# Substitutions in a nanobody designed against a 3'-5' exonuclease

The target was a 3'-5' exonuclease from the PVC group of bacteria, possibly a single domain of the protein. The binder was a 115-residue nanobody, numbered here sequentially rather than by an antibody scheme.

Target sequence: MHSPAPLGLEAGARMFALALLLGSVRPGIAAPAFPEFPYPATEKVNRLTFTAFDTETTGFDPHGDRIVEIGAVRFSLGGEIVATNWLINPCRHIPRYLKSVHGITDEMVRNAPVFGEVYPCFLQFCKGTLLLAHNAGFDVSFINAELQRAGLTSPSLPVLDTLRIFRTWYPASPSHSLPSLVKWLRLPHGRFHRAGNDAYYVALIFRRYSAGQLESLRDLLSDAGERVLWISPQ

Starting nanobody: EVQLVESGGGLVQAGESLRLSCAASGSIANAQFAGWYRQPPGKQREGVAAIHVGDAIKYAESVKGRFAISKANAKNTVYLQMNSLRPEDTAVYYCKVILNNVSYWGQGTQVTVSS

Here is the predicted structure of the unmutated complex.
């Protein structure tokens, strides 16, 4: 095996692809193909609408496990916050130990729609918004696996990881988990047992950083470590 | 076709540490998933730790704070650092990688923790 690639190929590939999307100088190496980012880098953050989302699952293997709930919160920096959630029939048994984790049981989802029936509603809810998720690679992996399993087409949707963003914004916090940040920022807190609650706290924490701290999408992408994840990449 | 070979298992005393390695025969830099599973004696296989796209990491509640997963792309290897081992961590540990929408599994390595 030859020498290690510098500082993680996944990070380098995403940085390279993001720089190409933002019109930065090409580094001279081939980048993975990515869908074109739907906003110019000069777009003002206070003119954007965001959707924070979170998923609950039957485990953490996107090919072996299924989504049982999607929670979503649409918001702008100065506007109203709109929240919703969808229970999803995973068409399989939910292991009983997960009841203590997210509170979702086989009985709760028996008559719920399947993922393919929920996903168009999710798309309509987040239409025209920039997606956010905390530890977003988890949620993106599961949605992409469910899309593949259902044979669904979807527009390519960029997702920013608020774990990375909040590490940049709140470096003094002892932890960047949502419960830790809620406590550290002295935000009103509740139960973190359902996806809708987690997405709501992402929205509150994101807005707390003050619109005056961010001017452009370029600044936001920089705070995200130049990393963009994609639902339904090309 | 990618082959995965686990190593680093063995017999240890409770409270000690082990580091498992999962060597891949090809590049895992673009893996969609890299993870560790375990099958305790007489029980079903269960997830232990995972790295998803964007380096998103998840742990089973029973190992959180004690185990650490990592991926060294330059070495095509996934690691599991296991600290503060307990007898209930005794299991066969399996590596899984998803690459180009195909799941690959290793053959497993035995970890035995005596009290």
């Amino acid at each position: 095996m030859h020498s290690p690639a510098p500082l993680g190929l996944e990070a380098g590939a995403r940085m390279f692809a993001l720089a190409l999307l933002l019109g930065s100088v090409r580094p001279g190496i081939a980048a993975p193909a990515f869908p074109e980012f739907p906003y110019p880098a000069t777009e003002k953050v206070n003119r954007l609408t965001f959707t924070a989302f979170d998923t609950e699952t039957t485990g953490f293997d996107p090919h072996g496990d299924r989504i049982v709930e999607i929670g979503a919160v649409r918001f702008s920096l100065g506007g109203e916050i709109v929240a919703t959630n969808w229970l999803i029939n995973p068409c399989r048994h939910i292991p009983r130990y997960l009841k203590s984790v997210h509170g979702i049981t086989d009985e709760m989802v028996r008559n719920a729609p399947v993922f393919g029936e929920v996903y168009p509603c999710f798309l309509q809810f987040c239409k025209g918004t920039l997606l956010l998720a905390h530890n977003a690679g988890f949620d993106v992996s599961f949605i992409n696996a469910e899309l593949q399993r259902a044979g669904l087409t979807s527009p390519s949707l960029p997702v920013l990881d608020t774990l990375r963003i909040f590490r940049t914004w709140y470096p003094a916090s002892p932890s960047h988990s949502l419960p830790s940040l809620v406590k550290w920022l002295r935000l009103p807190h509740g139960r973190f047992h359902r996806a809708g609650n987690d997405a709501y706290y992402v929205a509150l924490i994101f807005r707390r950083y003050s619109a005056g701290q961010l001017e452009s999408l370029r600044d936001l992408l920089s705070d995200a470590g130049e990393r963009v994840l994609w639902i339904s990449p090309q | 076709e990618v082959q995965l070979v686990e190593s680093g298992g063995g017999l240890v005393q409770a409270g000690e540490s082990l580091r498992l390695s999962c060597a891949a025969s090809g590049s895992i830099a673009n893996a969609q998933f890299a993870g560790w599973y375990r099958q305790p004696p007489g029980k079903q296989r269960e997830g232990v730790a995972a790295i998803h796209v964007g380096d998103a990491i998840k742990y089973a509640e029973s190992v959180k704070g004690r185990f650490a997963i990592s991926k060294a792309n330059a070495k095509n290897t996934v690691y599991l650092q296991m600290n503060s081992l307990r007898p209930e961590d005794t299991a066969v540990y399996y590596c899984k990688v998803i690459l180009n929408n195909v799941s690959y599994w290793g053959q497993g390595t035995q970890v035995t923790v005596s009290s």

The target site comprised loop residues Phe60, Asp61, Pro62, His63, Asn135 and Arg227, helical residues Gly137, Phe138, Ser141, Phe142 and Gln148, and strand residues Asp161 and Leu229. All structures and binding effects described here were predicted, not measured. Each design was built on the best so far, called the current lead, and compared with it.

## 1. A29R

A29R replaced a CDR1 alanine that had no steady contact with the target. The design ranked level with the starting nanobody, which remained the current lead. Arginine found no lasting partner either, which probably explains the indifference.

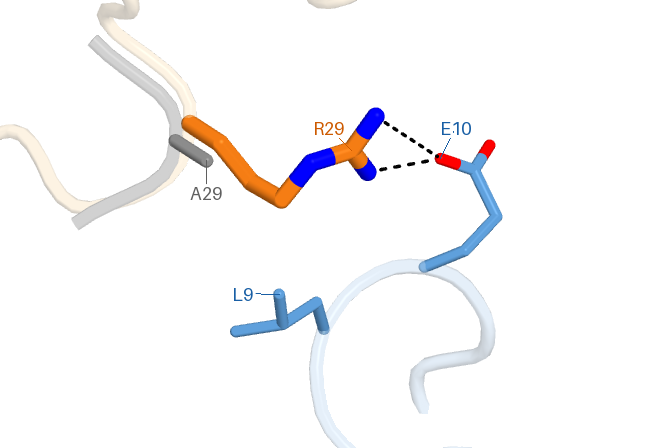
A29R near target Leu9 and Glu10, with the old side chain in gray, the new one in orange and target residues in blue. Throughout, dashed lines are the polar contacts of just the one model drawn; some don't hold up in repeat predictions, and the text doesn't count them.

## 2. H52Y

In CDR2, His52 hydrogen-bonded to the backbone of target Phe60 and lay against Pro62, Phe138 and Ser141. H52Y brought a predicted gain and became the current lead.

Tyrosine kept the hydrogen bond and packed against target Phe60, Pro62, Gly137 and Phe138, suggesting that the larger ring filled this hydrophobic patch better. The pose also shifted: binder Ser103 gained a hydrogen bond to target His63, while binder Tyr37 lost its bond to Asp61 and Ala56 left Phe138.

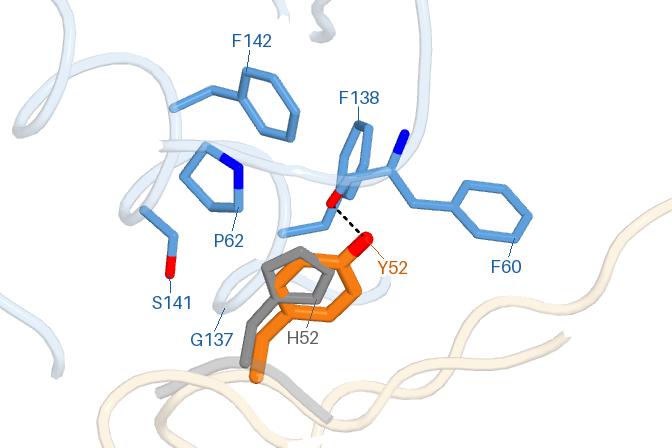
H52Y with target Phe60, Pro62, Gly137, Phe138, Ser141 and Phe142.

## 3. I98Y

I98Y altered a CDR3 isoleucine that rested on target His63. The design ranked lower and was set aside. Tyrosine still touched His63, so the contacts did not explain the loss, although the ring may have fitted less well than the compact isoleucine.

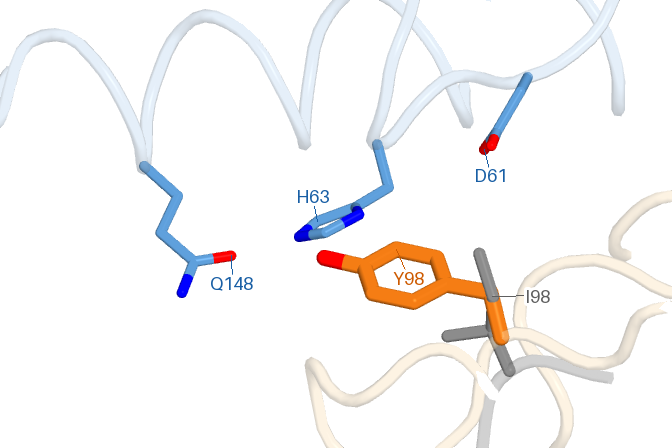
I98Y with target Asp61, His63 and Gln148.

## 4. A56K and K58R

A56K and K58R were made together in CDR2, where Ala56 sat against target Asn135 and Gly137, and Lys58 against Phe60 and Phe138. The modelled interface deteriorated sharply, and the pair was dropped. No reliable binding arrangement emerged. A long lysine may have crowded the space occupied by alanine, but neither substitution was tested alone.

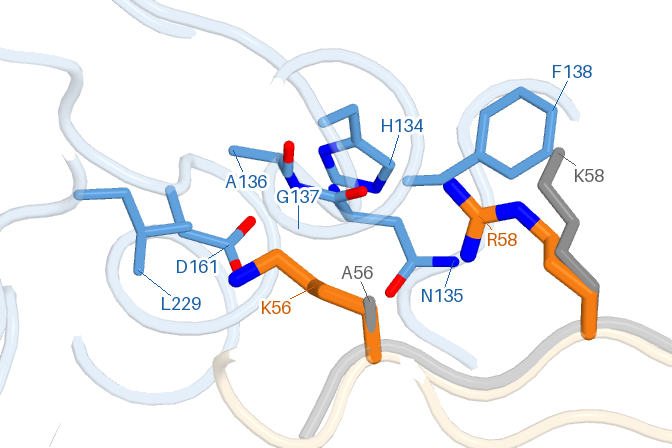
A56K and K58R laid onto the earlier design's pose, with target residues including Asn135, Gly137 and Phe138.

## 5. V53I and N100G

V53I enlarged a CDR2 residue touching target Gly137, while N100G removed a CDR3 side chain with no steady contact. The ranking hardly moved, and the current lead stood. Ile53 additionally reached target Val140, Gly100 remained unengaged, and binder Asn101 gained a hydrogen bond to target Gln148. The added contacts apparently offered little net benefit.

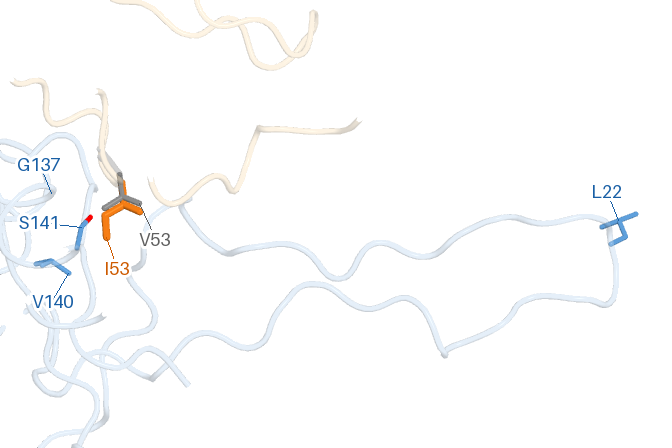
V53I with target Leu22, Gly137, Val140 and Ser141.

## 6. A29S and I57F

A29S changed the unengaged CDR1 alanine, and I57F a CDR2 residue whose backbone hydrogen-bonded to target Asn135. This design was expected to be a stronger binder and became the current lead, carrying both substitutions forward.

Ser29 made no steady contact, Phe57 kept the backbone bond, and binder Ala60 lost its contact with target Phe60. These observations did not account for the gain, which could not be assigned to either substitution.

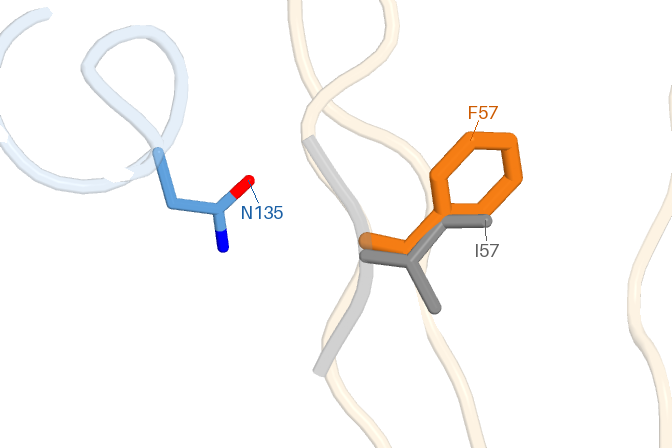
I57F with target Asn135.

## 7. Y52L

Y52L put an aliphatic side chain in place of the CDR2 tyrosine that bonded to the target Phe60 backbone and covered Pro62, Gly137 and Phe138. A large predicted loss followed, so tyrosine stayed.

Leucine touched only Pro62 and Phe138 and could not supply the hydrogen bond, a likely cause of the decline. Binder Phe33 moved from target Pro62 to Phe60 and Ala56 regained Phe138, but Lys96 stopped packing against Asp61 and Ser103 lost its bond to His63.

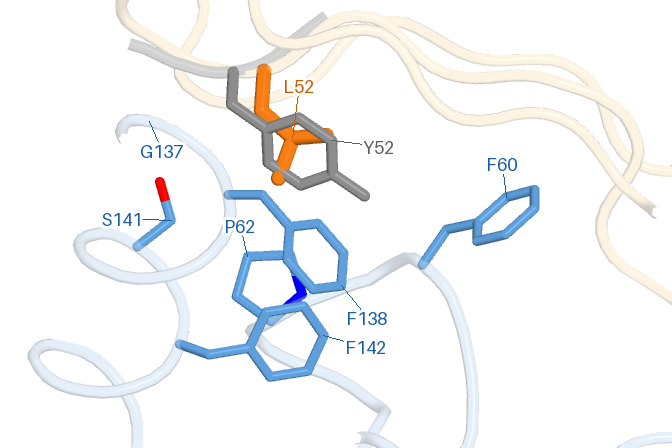
Y52L with target Phe60, Pro62, Gly137, Phe138, Ser141 and Phe142.

## 8. S103D

Ser103, in CDR3, hydrogen-bonded to target His63. With S103D the design ranked far higher and became the current lead. Aspartate preserved the bond and also packed against the histidine. A carboxylate is a strong hydrogen-bond acceptor and would attract any positive charge on the imidazole, which plausibly made it the better partner.

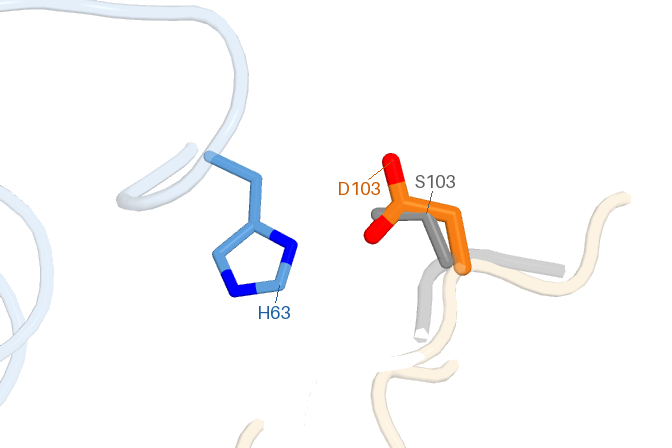
S103D with target His63.

## 9. N101G

N101G removed a CDR3 side chain that only grazed target His63 and Gln148. Predicted binding was essentially unchanged, and the substitution was not kept. Glycine retained only a faint contact with His63, implying that the asparagine had contributed little.

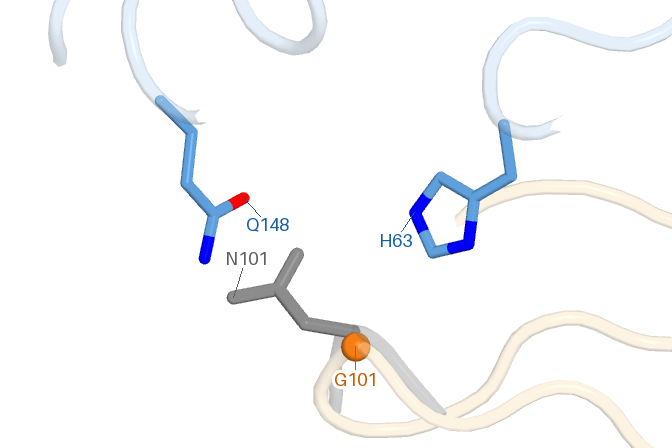
N101G with target His63 and Gln148.

## 10. N101S

N101S shortened the same asparagine, lightly in touch with target His63 and Gln148. Again the design ranked alongside the current lead without displacing it. Serine brushed both residues, consistent with a tolerant position at the edge of the interface.

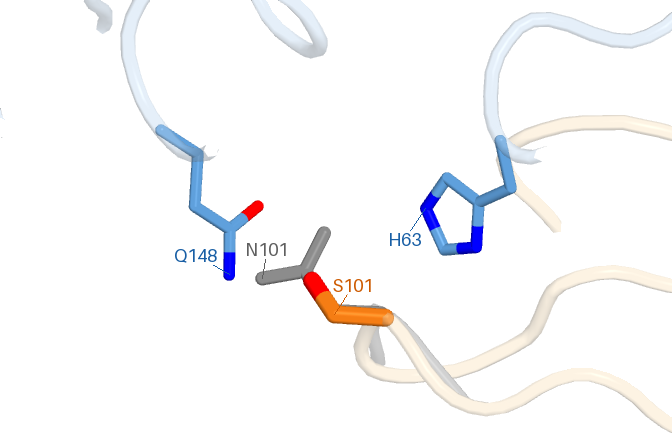
N101S with target His63 and Gln148.

## 11. V102I

V102I added a methyl group to a CDR3 valine in marginal contact with target His63. The modelled interface neither improved nor deteriorated appreciably, and valine was retained. Isoleucine was just as peripheral, so the extra carbon probably had nothing to pack against.

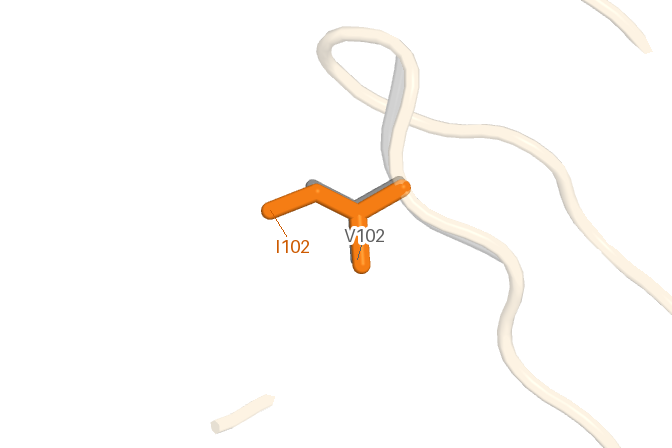
V102I, with no target residue close enough to be drawn.

## 12. Y52V and K58E

Y52V and K58E changed the CDR2 residues that both contacted target Phe60 and Phe138, with Tyr52 also bonding to the Phe60 backbone and covering Pro62 and Gly137. The design was expected to be a much weaker binder and was discarded.

Val52 reached only Pro62, whereas Glu58 kept both phenylalanine contacts and hydrogen-bonded to target Asn135. Binder Ala56 gained Phe138, but Val53, Lys96 and Asp103 lost their packing against target Gly137, Asp61 and His63, respectively. Removing the tyrosine probably mattered, though the simultaneous charge reversal could also have contributed.

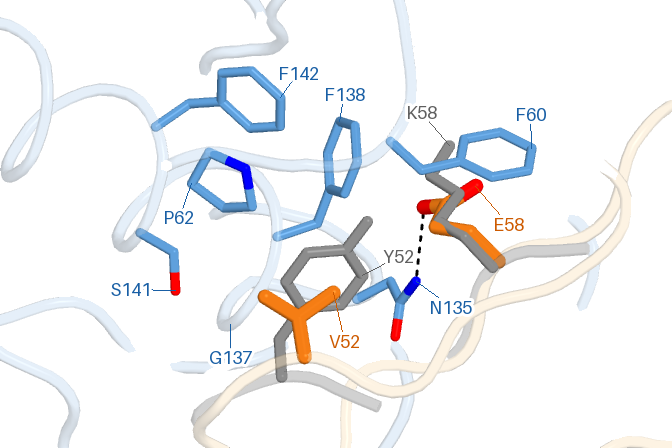
Y52V and K58E with target residues including Phe60, Pro62, Asn135 and Phe138.

## 13. V53L and K96H

V53L altered the CDR2 valine on target Gly137, and K96H the CDR3 lysine that packed against target Asp61 and formed a salt bridge with it. The result was a predicted loss, and neither was adopted.

Leu53 merely skimmed target Gly137, Ser141 and Leu229, while His96 offered Asp61 a hydrogen bond in place of the salt bridge. Looser packing, the lost ion pair or both may have been responsible.

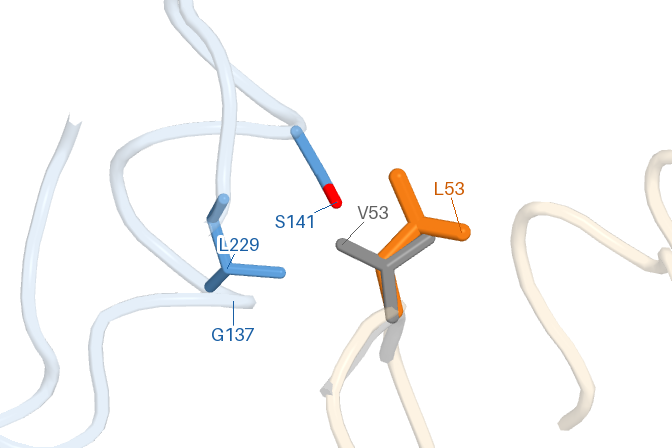
V53L with target Gly137, Ser141 and Leu229.

## 14. Y52M

Y52M exchanged the CDR2 tyrosine, with its bond to target Phe60 and broad packing from Pro62 to Phe138, for a flexible methionine. The design ranked lower, leaving the current lead in place.

Methionine contacted only Phe138. Binder Tyr37 re-engaged target Asp61 and Ala56 regained Phe138, perhaps softening the loss. Like leucine and valine, methionine lacked both a ring and the bond to Phe60, suggesting that hydrophobicity alone was insufficient.

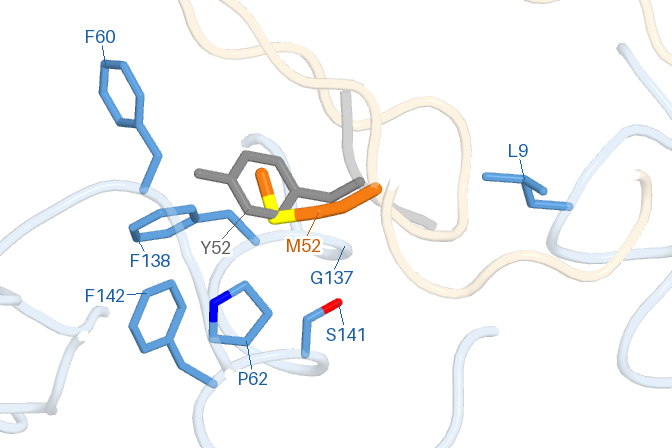
Y52M with target residues including Phe60, Pro62, Gly137 and Phe138.

## 15. K58E

K58E, now on its own, reversed the charge of the CDR2 lysine lying against target Phe60 and Phe138. The modelled interface deteriorated, and lysine was kept.

Glutamate retained both contacts and added a hydrogen bond to target Asn135, so the cause was not evident from contacts. The aromatic rings may have preferred a neighbouring cation. The loss was smaller than in design 12, suggesting that Y52V had added to the damage there.

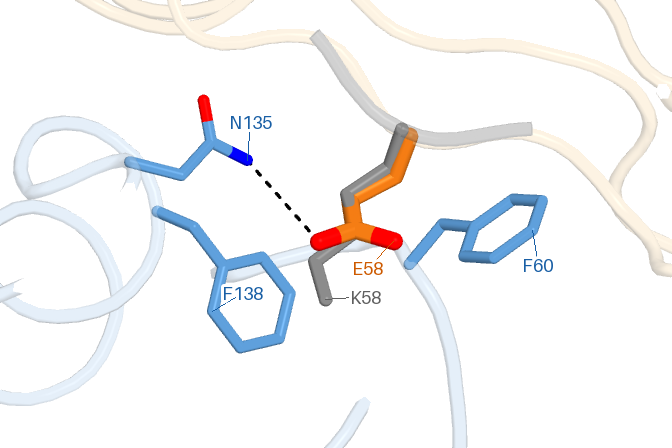
K58E with target Phe60, Asn135 and Phe138.

## 16. I98P

I98P introduced proline in place of the CDR3 isoleucine resting on target His63. Weaker binding was predicted, and the design was not taken forward. Proline still touched His63, but the pose shifted and binder Lys96 no longer packed against target Asp61. Since tyrosine had also kept the contact yet ranked lower, side-chain shape probably mattered here, with proline perhaps constraining the backbone too.

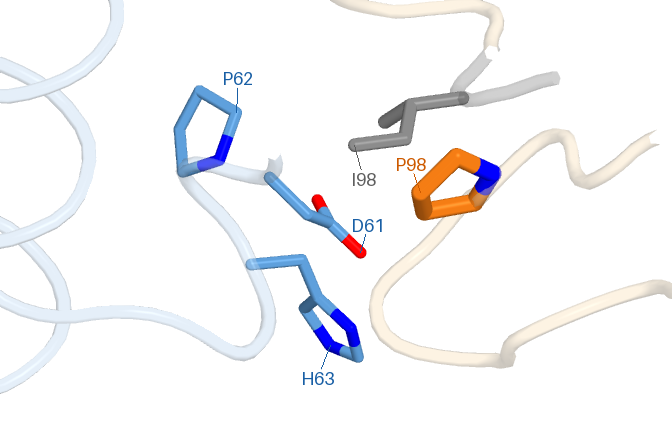
I98P with target Asp61, Pro62 and His63.

## The final design and the target's preferences

Design 8, carrying A29S, H52Y, I57F and S103D, was the best overall. It ranked far higher than the starting nanobody, with a confidently predicted interface.

Final sequence: EVQLVESGGGLVQAGESLRLSCAASGSISNAQFAGWYRQPPGKQREGVAAIYVGDAFKYAESVKGRFAISKANAKNTVYLQMNSLRPEDTAVYYCKVILNNVDYWGQGTQVTVSS

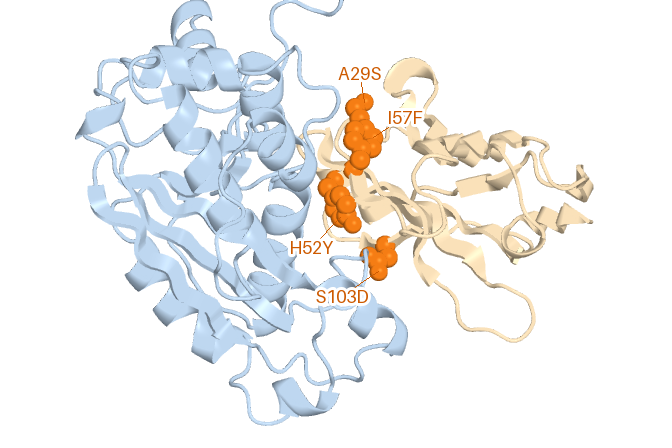
The final complex, with the target in pale blue, the binder in pale orange and side chains that differ from the start as orange spheres.

The predictions favored a hydrogen-bonding aromatic residue at binder position 52, with tyrosine best, against target Phe60, Pro62, Gly137 and Phe138. At target His63 they favored aspartate at binder position 103 and isoleucine at 98. They also supported keeping binder Lys58 against the target phenylalanines and, less certainly, Lys96 paired with Asp61, valine or isoleucine at 53 and a small residue at 56.

Binder Phe33 on target Asp61 and Pro62, the salt bridge from binder Asp55 to target Arg227, and the backbone bond from binder Phe57 to target Asn135 completed the interface, although their individual importance was untested. Binder positions 29 and 100 to 102 appeared tolerant of the changes tried.

The predictions argued against aliphatic residues at 52, glutamate at 58, tyrosine or proline at 98, and the pairs A56K with K58R and V53L with K96H.